The target is a restriction endonuclease domain-containing protein from Cyanobacteriota.

Target sequence: MAITLTEAEQQAFAFLMQDLEIFPDCQQWFAILSSRFIKDWYVVEIGVVGLPDKWIVQVYDSGECDPNYTFSSPLFVEDTVALPQQIADLLTLERRTGGLR

Starting nanobody, numbered sequentially along its chain: QLQLVESGGGLVQAGGSLRLSCTASGSTFVMGWFRQGPGKEREFVAYIYVESGSTYYADSVKGRFTISRDNAKNTLYLQMNSLKSEDTAVYYCAAKDSSASPYLVWGKGTRVTVSS

In silico complex, binder last:
């Protein structure tokens, strides 16, 4: 049975928060930025609100999330927003590991 | 339930200016603007954090667009200067409260058309 777009969005968000181990009180900084259905799966983009970074999660029509989601960020990011320490550390790591090497 | 009402869209010549407004019915954590051009996906334009006033802009609008907020009126603004034909789009106000909900609240959009 195929899931709906809304169900895919909710699955992707829950999966990402769990996989990144985001503390409950930090999850308010994250939002679904976009979602679309492509043939047999959903593509859901999730980011930290107000920042250009995003995680791209594929959700199959069964509801299963692909564990190999990707991270995307511009090469040069100016970041003046005060963030919770967990989120600041996460973005530092992801930008260094996912952007250039 | 948070609601957003946009206004200020219209037809403007290239090189011109336009100011969009968005009034929120309740408390917001962050507010911003997105846009969707013909045949394109919705794209980020600018955000402002309500408490700190910190802003962030898409590269395509830096130096031309200014986001600001009047806290007393709970109203978000987007000043658009030096408009180009590629700025033609439906502009959406978006906001998020402090809840753990992953969803942005969206306005219905206001149309901006930049003629050459």
């Amino acid at each position: 049975m195929a899931i709906t777009l809304t169900e895919a969005e909710q699955q992707a968000f829950a999966f990402l928060m769990q996989d990144l181990e985001i503390f409950p009180d930090c999850q308010q900084w994250f939002a679904i930025l976009s979602s679309r259905f492509i043939k047999d799966w959903y593509v859901v983009e999730i980011g930290v609100v107000g920042l250009p970074d995003k995680w791209i999660v594929q959700v199959y029509d069964s509801g299963e999330c692909d564990p190999n989601y990707t991270f995307s960020s511009p090469l040069f990011v100016e970041d003046t927003v005060a963030l919770p320490q967990q989120i600041a550390d996460l973005l530092t790591l992801e930008r260094r590991t996912g952007g250039l090497r | 339930q948070l609601q957003l009402v946009e206004s200020g869209g219209g037809l403007v010549q290239a090189g011109g200016s336009l100011r969009l407004s968005c009034t929120a019915s309740g408390s917001t954590f962050v507010m911003g603007w997105f846009r969707q051009g013909p045949g394109k996906e919705r794209e980020f334009v600018a955000y402002i954090y309500v408490e700190s006033g910190s802003t962030y802009y898409a590269d395509s609008v830096k130096g031309r667009f200014t986001i600001s907020r009047d806290n007393a009126k709970n109203t978000l603004y987007l000043q658009m200067n030096s408009l180009k034909s590629e700025d033609t789009a439906v502009y959406y106000c978006a906001a998020k409260d402090s809840s753990a909900s992953p969803y942005l609240v969206w306005g219905k959009g206001t149309r901006v058309t930049v003629s050459s």

Every structure and binding change here is a computer prediction rather than a measurement.

## Valine at 101

What does S101V do where the binder's Ser101 only grazes target Phe30? Predicted binding is about the same, so serine stays. Valine finds no lasting contact, apparently leaving its hydrophobic surface unused.

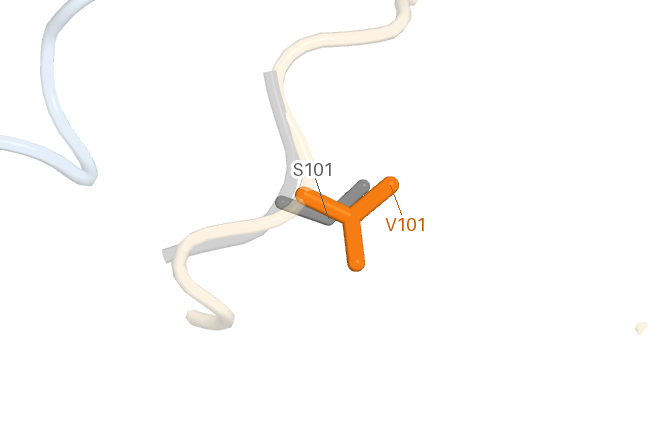
S101V, with the old side chain gray and the new one orange; target residues, otherwise blue, are too distant to appear. In every panel, a dashed line is a polar contact in that particular model; a bond that most other predictions lack is treated as absent in the text.

## Leucine at 29, tryptophan at 47

The binder's Phe29 rests on target Trp29, and its Tyr47 on target Val49 and Gly50. How does F29L+Y47W fare? It is predicted to bind more tightly and becomes the best design so far. Leucine meets target Gln28 and tryptophan covers Gly50, but this variant alone cannot apportion credit.

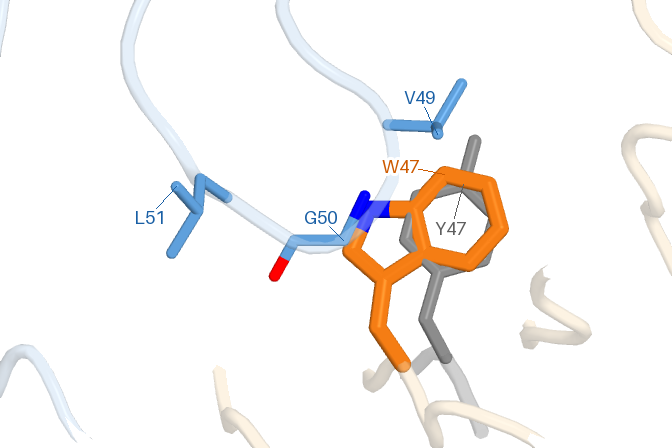
Y47W beside target Val49, Gly50 and Leu51.

## Aspartate at 99

Does S99D matter where the binder's Ser99 brushes target Gln28? The score is essentially level, and the substitution is dropped. Aspartate remains just as peripheral, probably too far out for its charge to count.

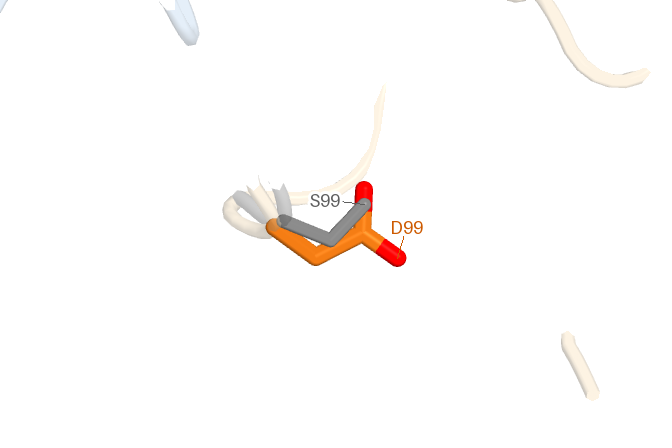
S99D, with no target residue near enough to draw.

## Phenylalanine at 29

The binder's Leu29 now touches target Gln28. What happens with the reversal, L29F? It is superior by the score and is kept. The ring reaches target Trp29 and Val49, likely suiting this hydrophobic patch better than leucine. Only Y47W now differs from the start, so that substitution is a gain on its own, perhaps through its broader ring.

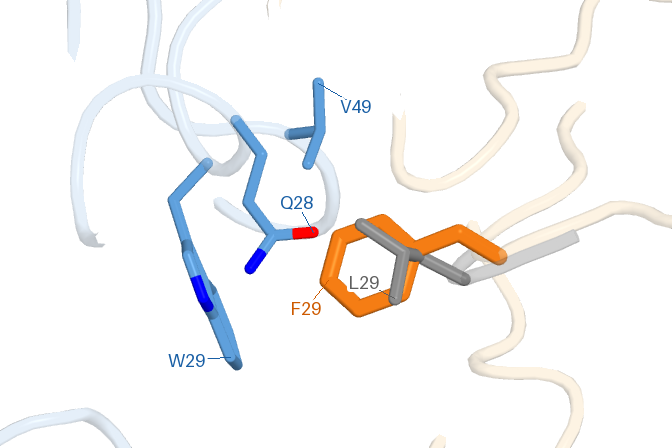
L29F beside target Gln28, Trp29 and Val49.

## Histidines at 30 and 98

The binder's Val30 contacts target Val49, while its Ser98 skims target Gln28. What about V30H+S98H? The variant is predicted to bind more weakly. Neither histidine makes much contact, and binder Phe29 loses Val49. Added bulk may disturb the fit, though either substitution could be responsible.

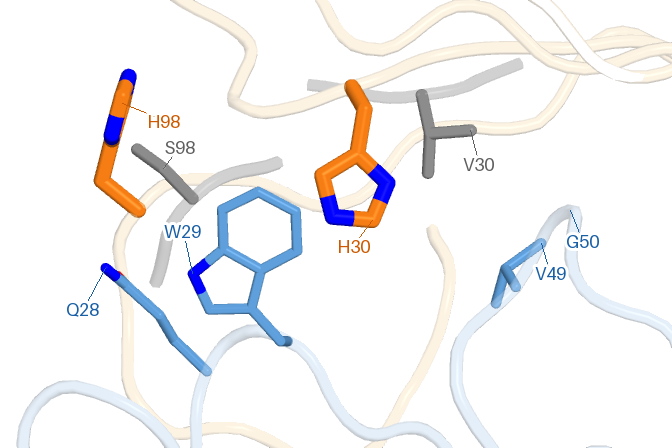
V30H+S98H with target Gln28, Trp29, Val49 and Gly50.

## Tyrosine at 29, asparagine at 102

Binder Phe29 touches target Trp29 and Val49. Binder Pro102 sits against target Phe13 and Ile32, sharing a backbone hydrogen bond with the latter. How does F29Y+P102N compare? It is far inferior by the score. The binder cannot be placed reliably, so contacts cannot explain the loss or identify which substitution causes it.

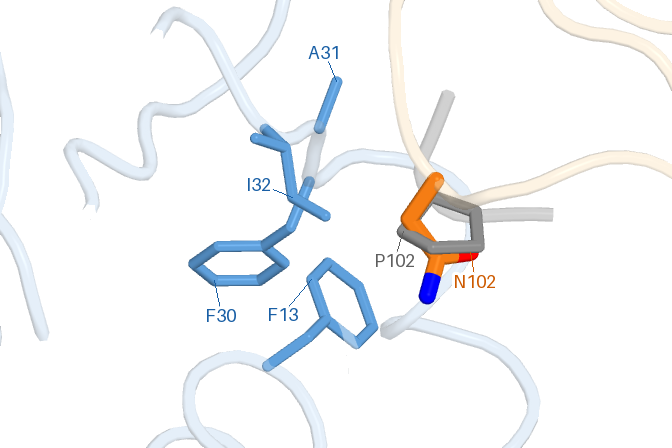
P102N with target Phe13, Phe30, Ala31 and Ile32.

## Leucine at 56

The binder's Tyr56 leans on target Pro52. What does Y56L change? The nanobody is predicted to bind more weakly. Leucine touches target Leu51 and Pro52, but binder Trp47 loses Leu51. A flat ring may fit here better than a branched chain.

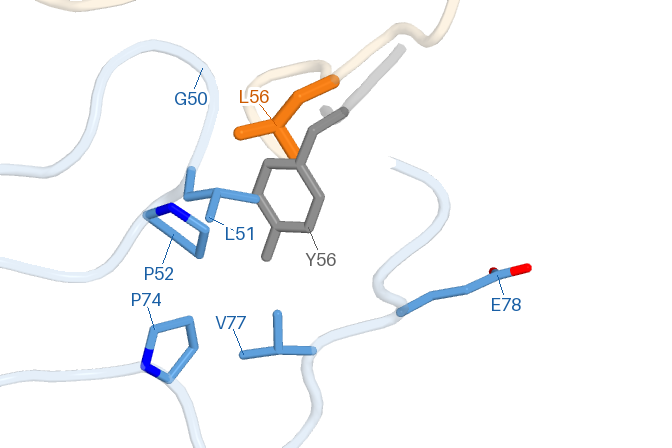
Y56L near target Gly50, Leu51 and Pro52.

## Proline at 56

And Y56P, replacing the same tyrosine beside target Pro52? This variant is predicted to bind much more weakly. Proline reaches target Gly50 and Val81, while binder Ser54 loses its hydrogen bond to the backbone of target Thr80. Proline's constrained backbone may distort this stretch.

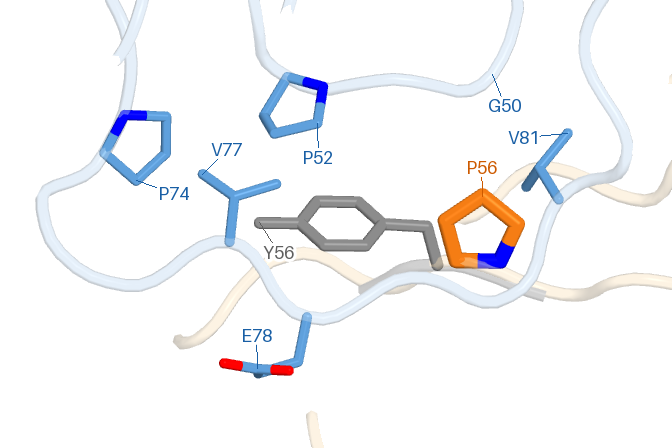
Y56P near target Gly50, Pro52 and Val81.

## Methionine at 104

Binder Leu104 lies against target Ala31. How does L104M do? It is inferior by the score. Methionine only skirts target Ala31, Ile32 and Leu33, and binder Trp47 loses target Val49 and Leu51. The flexible chain probably settles less snugly than leucine.

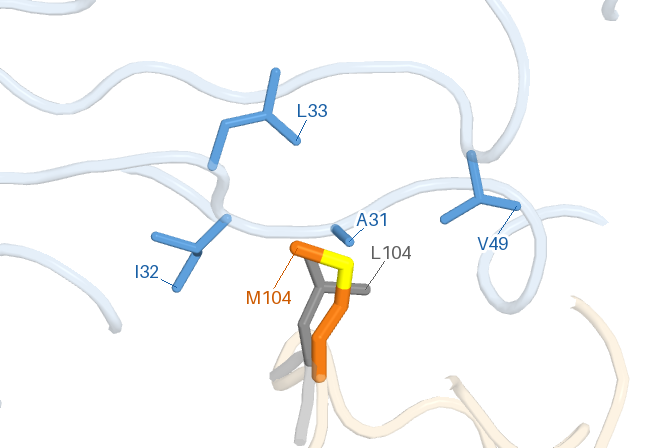
L104M with target Ala31, Ile32, Leu33 and Val49.

## Glycine at 56

What if Y56G removes the binder side chain touching target Pro52? The variant is predicted to bind more weakly. Glycine makes no stable contact, and binder Ser54 again loses its hydrogen bond, suggesting that tyrosine also helps position its neighbors.

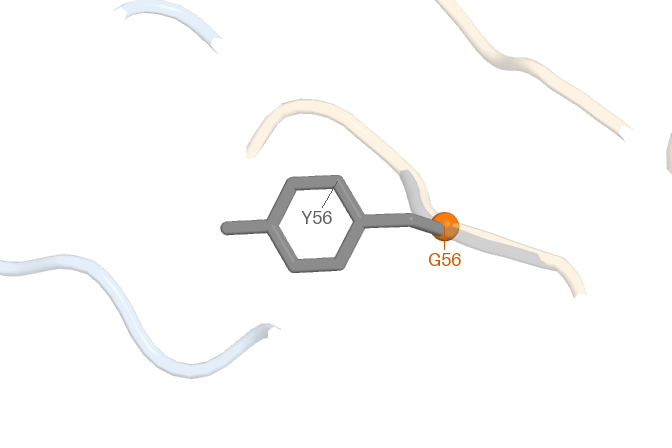
Y56G, with the old binder overlaid on the new pose and no target residue close enough to draw.

## Serine at 30

Binder Val30 still touches target Val49. What follows from V30S? It is predicted to bind more tightly, and joins Y47W in the best design so far. Serine has no consistent partner, but the pose shifts: binder Phe44 and Tyr56 gain target Gly50, while binder Trp47 loses Gly50 and Leu51. Binder Phe29 trades target Val49 for Gln28. A smaller residue may let the nanobody seat itself better.

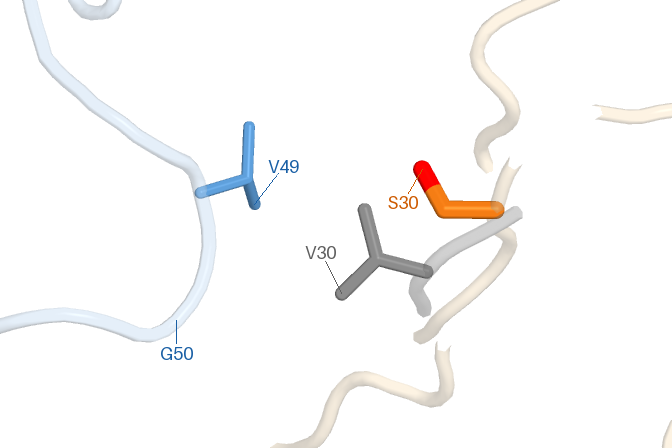
V30S beside target Val49 and Gly50.

## Methionine at 49

The binder's Tyr49 touches target Trp29 and hydrogen-bonds to the backbone of target Val49. How does Y49M fare? By the score, it is far inferior. Methionine contacts target Trp29 and Val81 but has no hydroxyl. Losing that hydrogen bond and the ring likely outweighs the contacts gained elsewhere.

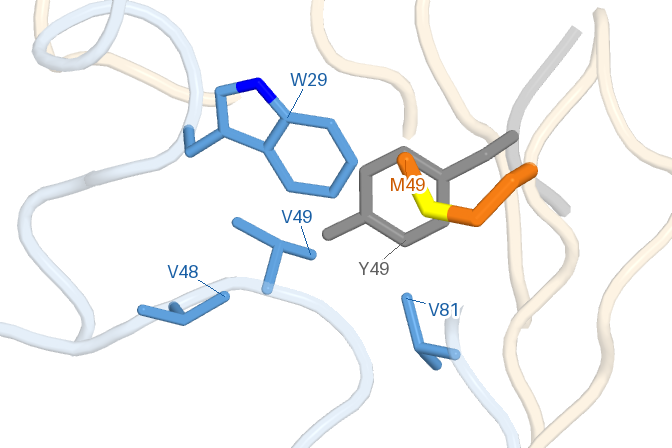
Y49M among target Trp29, Val48, Val49 and Val81.

## Arginine at 56, aspartate at 103

Binder Tyr56 now covers target Gly50, Leu51 and Val81. Binder Tyr103 lies along target Glu9, Gln10 and Ile32, hydrogen-bonding to Glu9. What does Y56R+Y103D do? It is predicted to bind more weakly. Arginine meets target Gly50 and Pro52, while aspartate puts a negative charge near Glu9. Repulsion is plausible, though either lost ring could also matter.

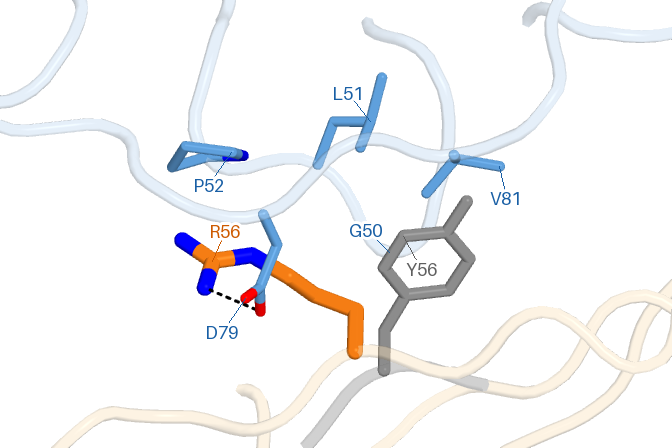
Y56R near target Gly50, Leu51, Pro52, Asp79 and Val81.

## Methionine at 103

What about Y103M alone, replacing the tyrosine against target Glu9, Gln10 and Ile32? Predicted binding hardly moves, and tyrosine stays. Methionine touches only Glu9, while binder Pro102 gains target Ala31. The tyrosine's hydrogen bond therefore seems dispensable.

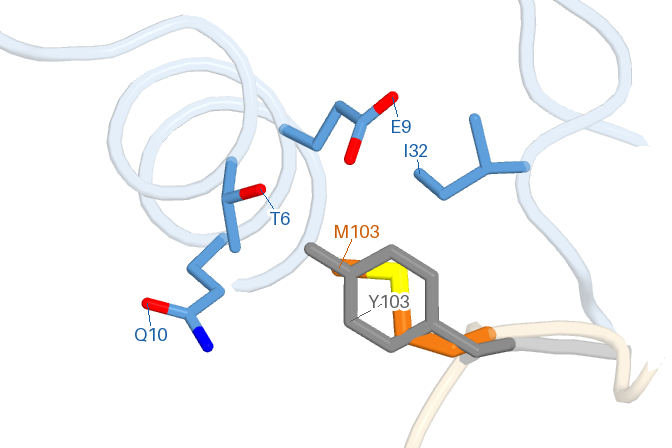
Y103M with target Thr6, Glu9, Gln10 and Ile32.

## Tryptophan at 102

Binder Pro102 touches target Phe13 and Ile32. How does P102W compare? It is predicted to bind far more weakly. Tryptophan keeps both contacts and the backbone hydrogen bond, and adds target Gln10, but binder Tyr103 loses target Glu9 and Ile32. Since Y103M is tolerated, those losses seem insufficient as an explanation; crowding or the loss of proline's rigidity may contribute.

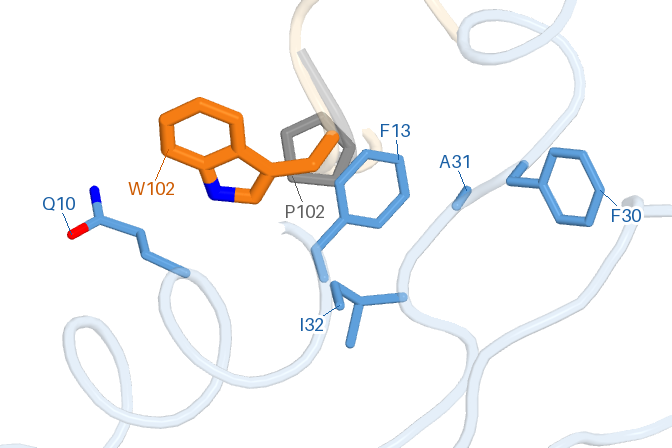
P102W near target Gln10, Phe13 and Ile32.

## Glycine at 29

Binder Phe29 now rests against target Gln28 and Trp29. What is the effect of F29G? The variant is greatly inferior by the score. Glycine holds neither contact, presumably leaving bare the surface that the ring covers.

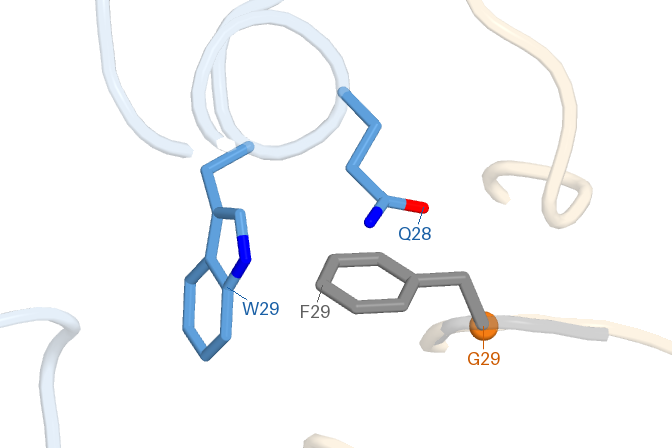
F29G beside target Gln28 and Trp29.

## Serine at 29, phenylalanine at 103

How about F29S+Y103F, changing that same ring and the tyrosine bonded to target Glu9? The pair is predicted to bind more weakly. Serine makes no lasting contact, while phenylalanine touches target Thr6, Glu9, Gln10 and Ile32 without the hydrogen bond. F29G makes the missing ring at binder position 29 a suspect, but neither substitution is tested alone.

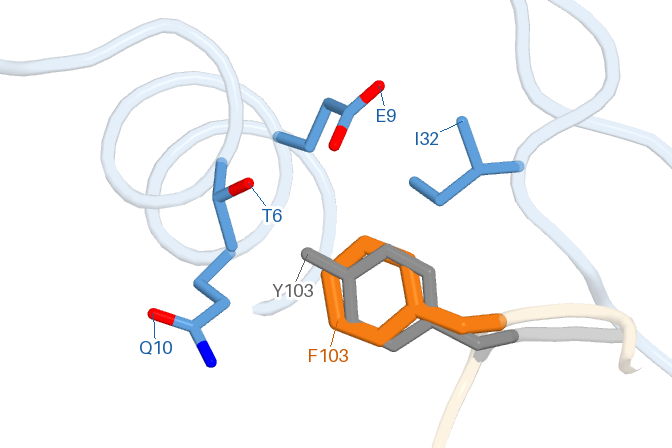
Y103F with target Thr6, Glu9, Gln10 and Ile32.

## What the target wants

The best design overall is V30S+Y47W, predicted to bind far more tightly than the start, with moderate confidence in its modelled interface.

Final sequence: QLQLVESGGGLVQAGGSLRLSCTASGSTFSMGWFRQGPGKEREFVAWIYVESGSTYYADSVKGRFTISRDNAKNTLYLQMNSLKSEDTAVYYCAAKDSSASPYLVWGKGTRVTVSS

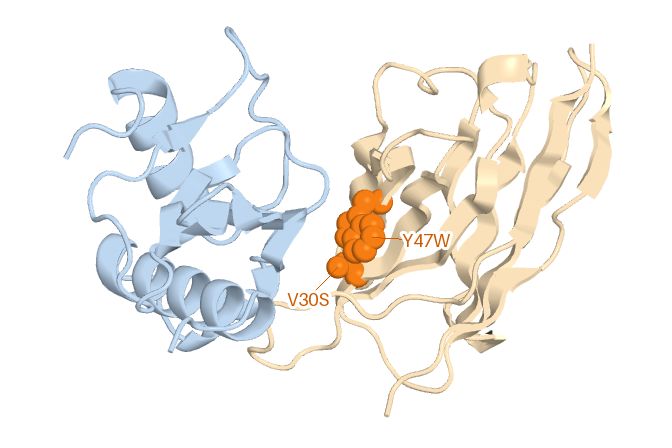
The final complex, with the target pale blue, the binder pale orange and the V30S+Y47W side chains as orange spheres.

The predictions favor aromatic binder residues around the target's Gln28, Trp29 and Val49 to Leu51 loop: Phe29, Trp47, Tyr49 and Tyr56, with Phe44 also in contact. Tyr49 supplies a hydrogen bond to the target backbone, as does the binder's Lys96, which is never varied. Near target Phe13, Ala31 and Ile32, they favor the binder's compact Pro102 and branched Leu104. A small serine suits binder position 30, position 103 accepts tyrosine or methionine, and the substitutions tried at 99 and 101 matter little.

The predictions disfavor removing the binder's rings at 29, 49 or 56, especially with glycine at 29, methionine at 49 or proline at 56. They also argue against bulky tryptophan at 102, methionine at 104 and, more tentatively, a negative charge beside target Glu9.